# Designing a minibinder against TraR

The target is the conjugal transfer protein TraR from Solimonas fluminis.

Target sequence: MPSSFDRMRFLEAERGRMTDQLARLESLRQHREDPVSPDFSEQIQQCQNDPVVEKLEAAARATLAQLDRAIERLSKQQGELCEDCGQAIDVARLKVLPAATRCRNCEEHRPSH

Starting binder: MTLREIVSNLTPKEKKVVKKYFKKILKYIEKDPESDKVKELRSKIAKNKELKAVFKKFPELKDLFFGSPSEIAQVLLALLQ

Here is the predicted structure of the unmutated complex.
Amino acid sequence: MPSSFDRMRFLEAERGRMTDQLARLESLRQHREDPVSPDFSEQIQQCQNDPVVEKLEAAARATLAQLDRAIERLSKQQGELCEDCGQAIDVARLKVLPAATRCRNCEEHRPSH
Amino acid sequence: MTLREIVSNLTPKEKKVVKKYFKKILKYIEKDPESDKVKELRSKIAKNKELKAVFKKFPELKDLFFGSPSEIAQVLLALLQ
């Protein structure tokens, strides 16, 4: 079982990595908004959103927010408790998702948006 | 083993399978996250031979496949690293 110190160090490193990944995803979106064709009007109409890039950028922002919250809760000695129901989060779940702040049940009933 | 470590231990073929089906289910969840049809689709996809084999090797991925849209998206993000 990772200690609170080891988990904190992992979360801080993961926050940095996710910040870099978000920057890369944001750069990909900017590149798609910069047409290079002489037929500018038609390319804007034919420029299809890649739903994967937009979804992953939003997911990266949400993950970064979750990391910040997990770090905050861990610093308050609440990092092993579900923020919704107050019960302990399974150790197996925390080993896979160190940034989890909800138990599996509460996470499943969370609104998507 | 963290999600990042699990993904790093997938073969290229296993990564393709995971990416394919996690993208598929995420697309449907965004349309109607509480639909019984989405629950049925998850169950049918999880029975796919190749995905089922990955889930036997890494049960943690099965838990995430049946998890929230956020957790499914985190798997896809890990595959991009």
């Amino acid at each position: 079982m990772p200690s609170s110190f080891d988990r904190m160090r992992f979360l801080e490193a993961e926050r940095g990595r996710m910040t870099d990944q978000l920057a890369r995803l944001e750069s990909l979106r900017q590149h798609r908004e910069d047409p290079v064709s002489p037929d500018f009007s038609e390319q804007i109409q034919q420029c299809q959103n890649d739903p994967v890039v937009e979804k992953l950028e939003a997911a990266a922002r949400a993950t970064l927010a979750q990391l910040d919250r997990a770090i905050e809760r861990l610093s308050k000695q609440q990092g092993e408790l579900c923020e919704d129901c107050g019960q302990a989060i399974d150790v197996a779940r925390l080993k896979v998702l160190p940034a989890a702040t909800r138990c599996r049940n509460c996470e499943e009933h969370r609104p998507s948006h | 083993m963290t999600l990042r470590e699990i993904v790093s231990n997938l073969t290229p073929k296993e990564k393709k399978v995971v990416k394919k089906y996690f993208k598929k289910i995420l697309k449907y969840i965004e349309k109607d996250p509480e639909s019984d049809k989405v629950k049925e689709l998850r169950s049918k996809i999880a029975k796919n031979k190749e995905l089922k084999a990955v889930f036997k090797k890494f049960p943690e991925l099965k838990d995430l496949f049946f998890g929230s849209p956020s957790e499914i998206a985190q798997v896809l993000l890990a595959l991009l690293q």

Every structure and binding effect we discuss is computed rather than measured, and the predictions may be mistaken.

## The binder's C-terminal helices

We begin with D to A at position 63 and L to F at position 77. Binder D63 forms a salt bridge with target R104, while L77 nestles among target M18, Q21, L56, A59 and A60. Assuming the binder acquires both mutations, the predicted complex will be far less stable. The salt bridge disappears, and F77 trades target M18 and Q21 for L25. The ring may fit poorly, though either mutation could be responsible.

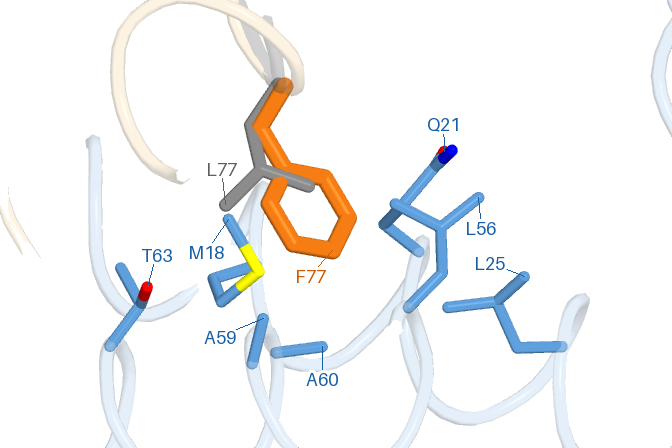
L to F at position 77 (old side chain gray, new orange) among target M18, Q21, L25, L56, A59 and A60 (blue). Each close-up shows one of several predicted models, with close polar atoms joined by dashes; the text follows the consensus of the predictions, so the two can differ.

Next come E to Q at position 30, which pairs with target K55, and L to F at position 64, which rests on target L97. Incorporating them is expected to reduce affinity sharply. Q30 only grazes K55. F64 reaches target V96 as well as L97, but binder L3 loses L97, so the ring may be crowding a neighbor.

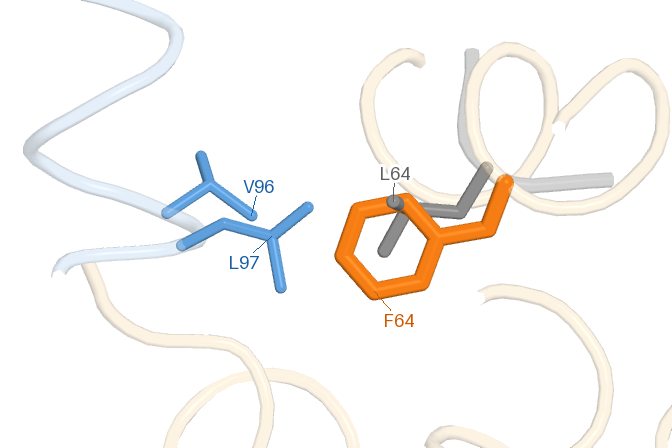
L to F at position 64, beside target V96 and L97.

Now we take R to K at position 4, Q to A at 74, L to I at 76 and L to E at 77. Binder R4 pairs with target E14, Q74 hydrogen-bonds to target Q66, L76 touches target L56, and L77 fills its pocket. When this variant is assessed, its modelled binding is far weaker than that of the incumbent, our best design so far. No reliable pose emerges. Burying a charge in a largely nonpolar pocket is a plausible cause.

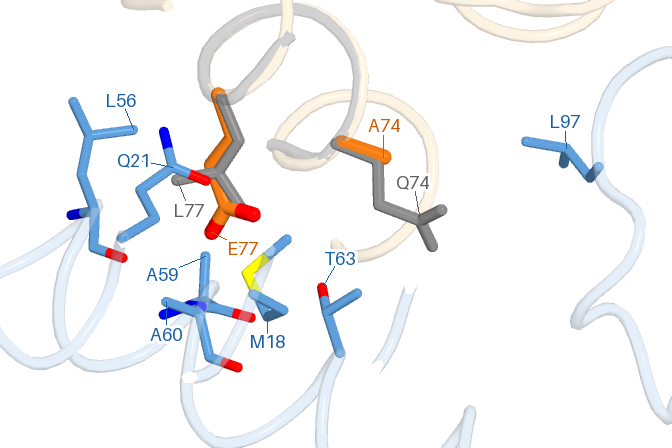
L to E at position 77 and Q to A at 74, laid onto the earlier pose near target M18, Q21, L56 and T63.

Consider S to E at position 70 and E to F at 71. Binder S70 skims target Q66 and E107, while E71 bridges to target R93 and lies against L97 and E107. For the binder carrying these mutations, predicted association is strongly disfavored relative to the incumbent. The placement is again uncertain, but phenylalanine cannot supply the negative charge that R93 probably wants.

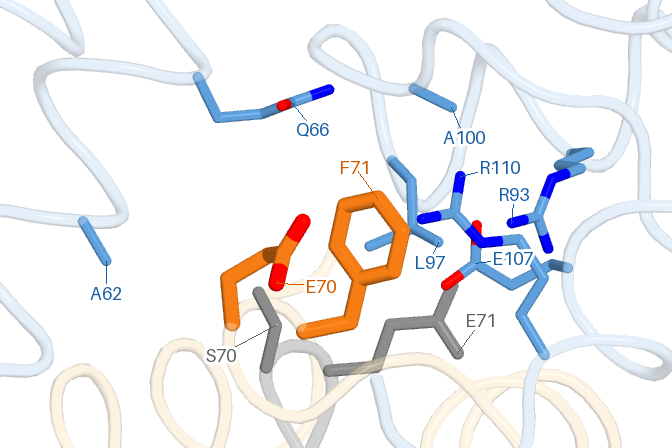
E to F at position 71 and S to E at 70, with target Q66, R93, L97 and E107.

## Around target K55, Q21 and E107

We turn to P to E at position 69, which touches target S112, and A to V at 78, which has no steady partner. Assuming the binder acquires both, the modelled complex will be more stable. E69 forms a salt bridge with target K55, binder Q74 reaches target T63, and binder Q81 hydrogen-bonds to target Q21. V78 still has no lasting contact, so any contribution is probably indirect. This variant becomes the incumbent.

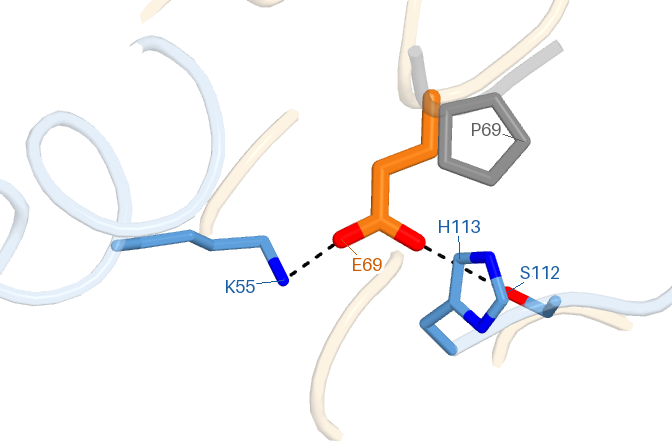
P to E at position 69, with target K55, S112 and H113.

Here are E to L at position 30, which now simply leans on target K55, and Q to L at 81, the partner of target Q21. Incorporating them is predicted to reduce affinity greatly. L30 keeps K55, and L81 touches target Q21 and F40, but the hydrogen bond is gone and binder L77 loses its packing against Q21. A polar end residue may help seat this helix.

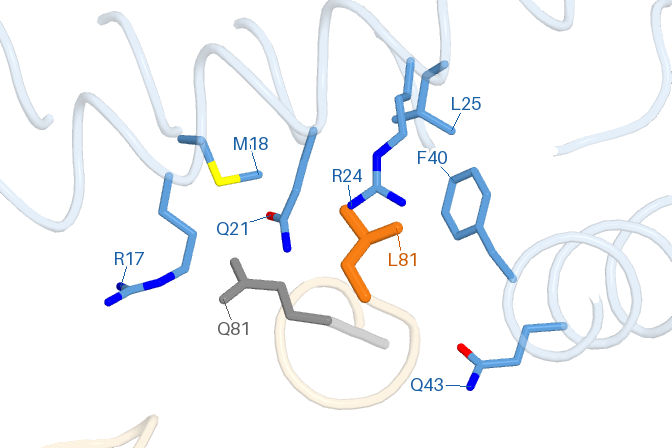
Q to L at position 81, near target Q21, R24 and F40.

Another variant combines E to Q at position 30, beside target K55, with S to R at 68, which hydrogen-bonds to target E107. Its computed binding is much weaker than the incumbent's. R68 bonds to the backbone of target E107, E108 and R110, yet binder L3 loses target L97 and binder L26 loses target K55. The long side chain may shift the whole binder.

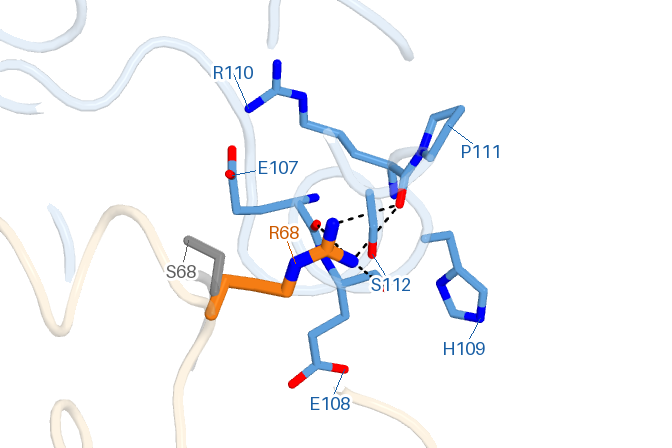
S to R at position 68, alongside target E107, E108 and R110.

Now take M to Y at position 1, R to M at 4, E to K at 30 and L to F at 80. Binder M1 brushes target K95 and V96, R4 pairs with target E14, E30 meets target K55, and L80 grazes target Q21 and L56. For this binder, predicted association is disfavored relative to the incumbent. F80 settles on L56, but the E14 bridge goes, and binder T2 and L3 lose contacts with target F10, K95 and L97. A loosened N-terminus may be the cost.

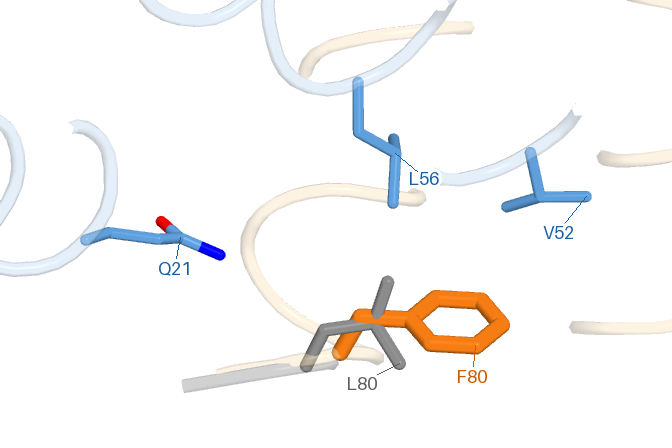
L to F at position 80, with target Q21, V52 and L56.

Next are S to P at position 70, lightly touching target Q66 and E107, and E to K at 71, the partner of target R93. Assuming the binder acquires these, the complex is expected to be far less stable. P70 just brushes target A59, K71 finds no steady partner, and binder T2 and L3 lose their backbone bonds to target K95 and V96. Repulsion from R93 is a likely contributor.

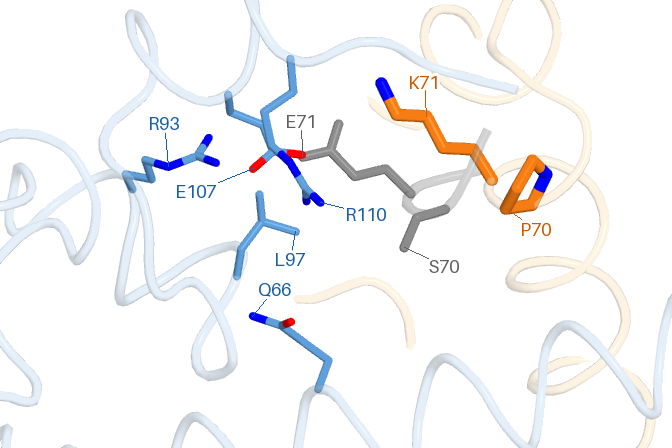
E to K at position 71 and S to P at 70, near target R93, L97 and E107.

Two neighbors of target K55 change together: E to V at position 30, which leans on it, and E to L at 69, which forms the salt bridge. Incorporating them will leave predicted affinity about the same. V30 keeps its contact, while L69 has none that persists. The bridge therefore looks dispensable, unless valine compensates, and it may not explain the earlier gain. The incumbent stays.

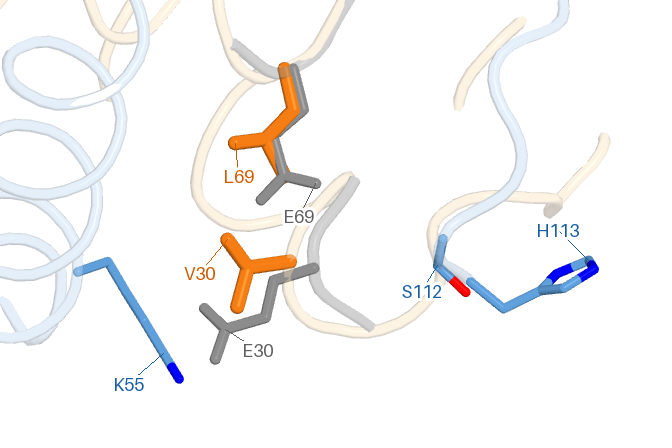
E to L at position 69 and E to V at 30, with target K55, S112 and H113.

## The binder's N-terminus and target F10 and E14

We pair L to Y at position 3 with E to L at 71. Binder L3 touches target L97 and bonds backbone to backbone with V96, and E71 pairs with target R93. This variant's modelled binding is far weaker than the incumbent's. Y3 keeps those contacts and adds target F10 and a hydrogen bond to E14, while L71 retains only L97. Losing the R93 bridge again seems the likelier culprit.

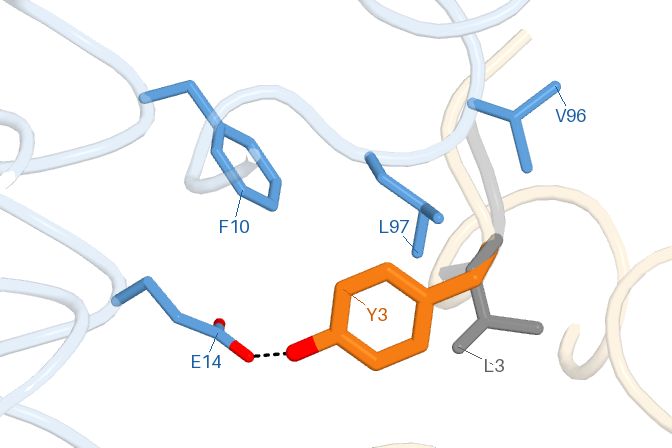
L to Y at position 3, among target F10, E14, V96 and L97.

Now come R to N at position 4 and K to L at 19. Binder R4 pairs with target E14 but also presses against the like-charged R17, and K19 has no regular target contact. For the binder carrying both, predicted association is favored over the incumbent. N4 sits on target F10 and hydrogen-bonds to E14, as binder Q81 now does too. Asparagine plausibly satisfies E14 without repelling R17, though L19, still without a partner, could help indirectly. Both are carried forward.

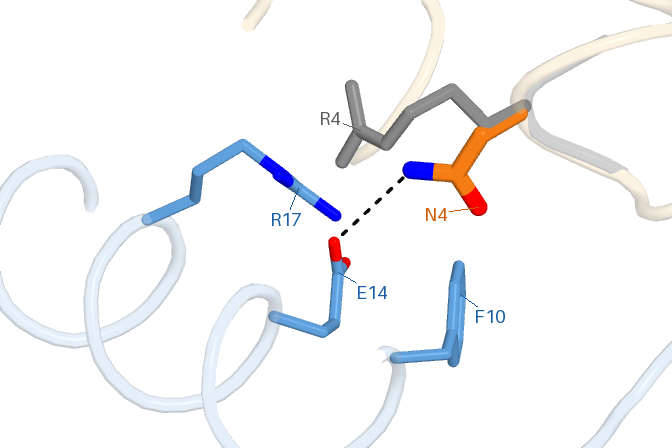
R to N at position 4, with target F10, E14 and R17.

Consider T to W at position 2, L to V at 3, N to H at 4 and Q to S at 74. Binder T2 touches target F10 and P98, L3 holds target V96 and L97, N4 engages target F10 and E14, and Q74 bonds to target Q66. Assuming the binder acquires all four, the predicted complex will be far less stable. Without a trustworthy pose, we can only suspect that the reshaped N-terminus no longer fits.

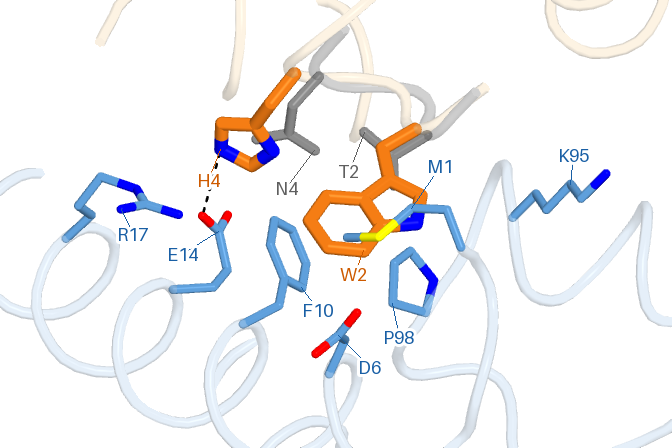
T to W at position 2 and N to H at 4, near target F10, E14 and P98.

## The charged flanks at target R93, E107 and K55

This variant has E to M at position 30, S to P at 68, E to D at 71 and A to E at 73. Binder E30 now only grazes target K55, S68 bonds to target E107, E71 pairs with target R93 while crowding the like-charged E107, and A73 skims target L56 and A59. Incorporating the set is predicted to boost affinity, and we have a new incumbent.

M30 covers target P51 and K55, P68 rests on target E107 and E108, and E73 bridges to K55. The shorter D71 keeps R93 while withdrawing from E107, probably easing repulsion. New hydrogen bonds join binder S70 to target E107, Q74 to target T63, and the backbone of F66 to target R104. No mutation can take the credit alone.

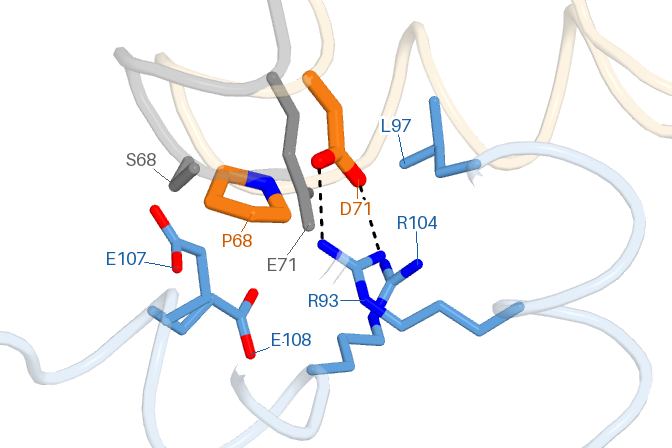
E to D at position 71 and S to P at 68, with target R93, L97, E107 and E108.

Next are F to R at position 66, whose backbone bonds to target R104, and P to E at 68, which lies on target E107 and E108. This variant's computed binding is far weaker than the incumbent's. No dependable pose is found, but both mutations would bring like charges together.

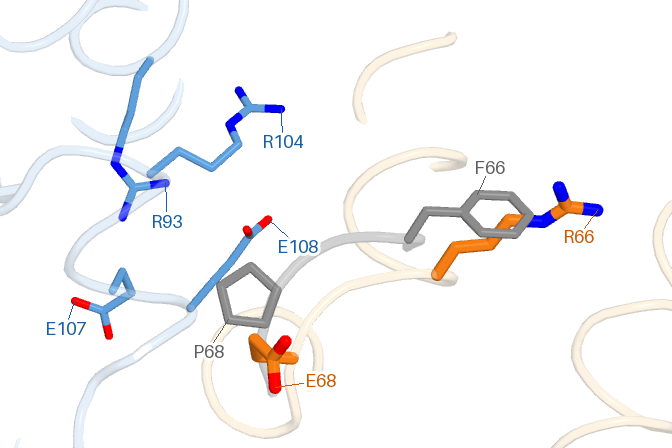
P to E at position 68 and F to R at 66, near target R104, E107 and E108.

Take K to M at position 23, which brushes target V52, and M to A at 30, which covers target P51 and K55. For this binder, predicted association is strongly disfavored relative to the incumbent. M23 gains packing on target I44 and V52, but A30 hardly reaches its partners. Binder E73 loses its bridge to target K55, and L77 loses target L56. Alanine may be too small, or M23 may pull the binder askew.

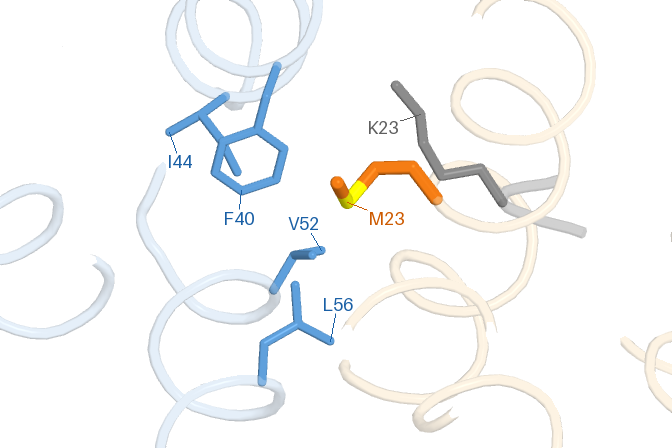
K to M at position 23, with target F40, I44, V52 and L56.

## What TraR asks of a binder

The best design overall is the incumbent carrying N4, L19, M30, P68, E69, D71, E73 and V78. It is predicted to bind far better than the starting binder.

Final binder: MTLNEIVSNLTPKEKKVVLKYFKKILKYIMKDPESDKVKELRSKIAKNKELKAVFKKFPELKDLFFGPESDIEQVLLVLLQ

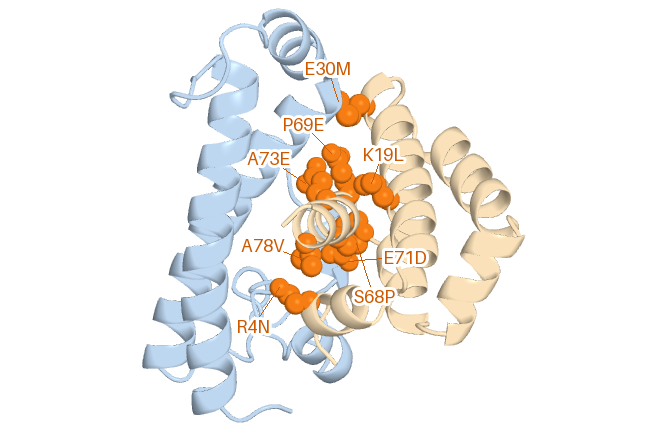
The final complex, with the target pale blue, the binder pale orange and side chains that differ from the start as orange spheres.

Because mutations always came in groups, the lessons are inferences. The predictions favor leucines at the nonpolar anchors: binder L77 among target M18, Q21, L56, A59 and A60, L76 on target L56, and L3 and L64 on target L97, with the backbone of L3 bonded to target V96.

Around these anchors, they favor an acid at binder position 71 for target R93, with aspartate staying clear of target E107. They also favor a small, neutral hydrogen-bonder at position 4 for target E14, proline at 68 against target E107 and E108, and polar residues at 70, 74 and 81. Target K55 is well served by methionine at binder position 30 and glutamate at 73, while the acid at 69 appears optional.

The predictions argue against losing the acid at 71, placing a charge at 68 or 77, or putting aromatic rings at the leucine anchors. They also discourage gaining a local contact at the price of established ones elsewhere.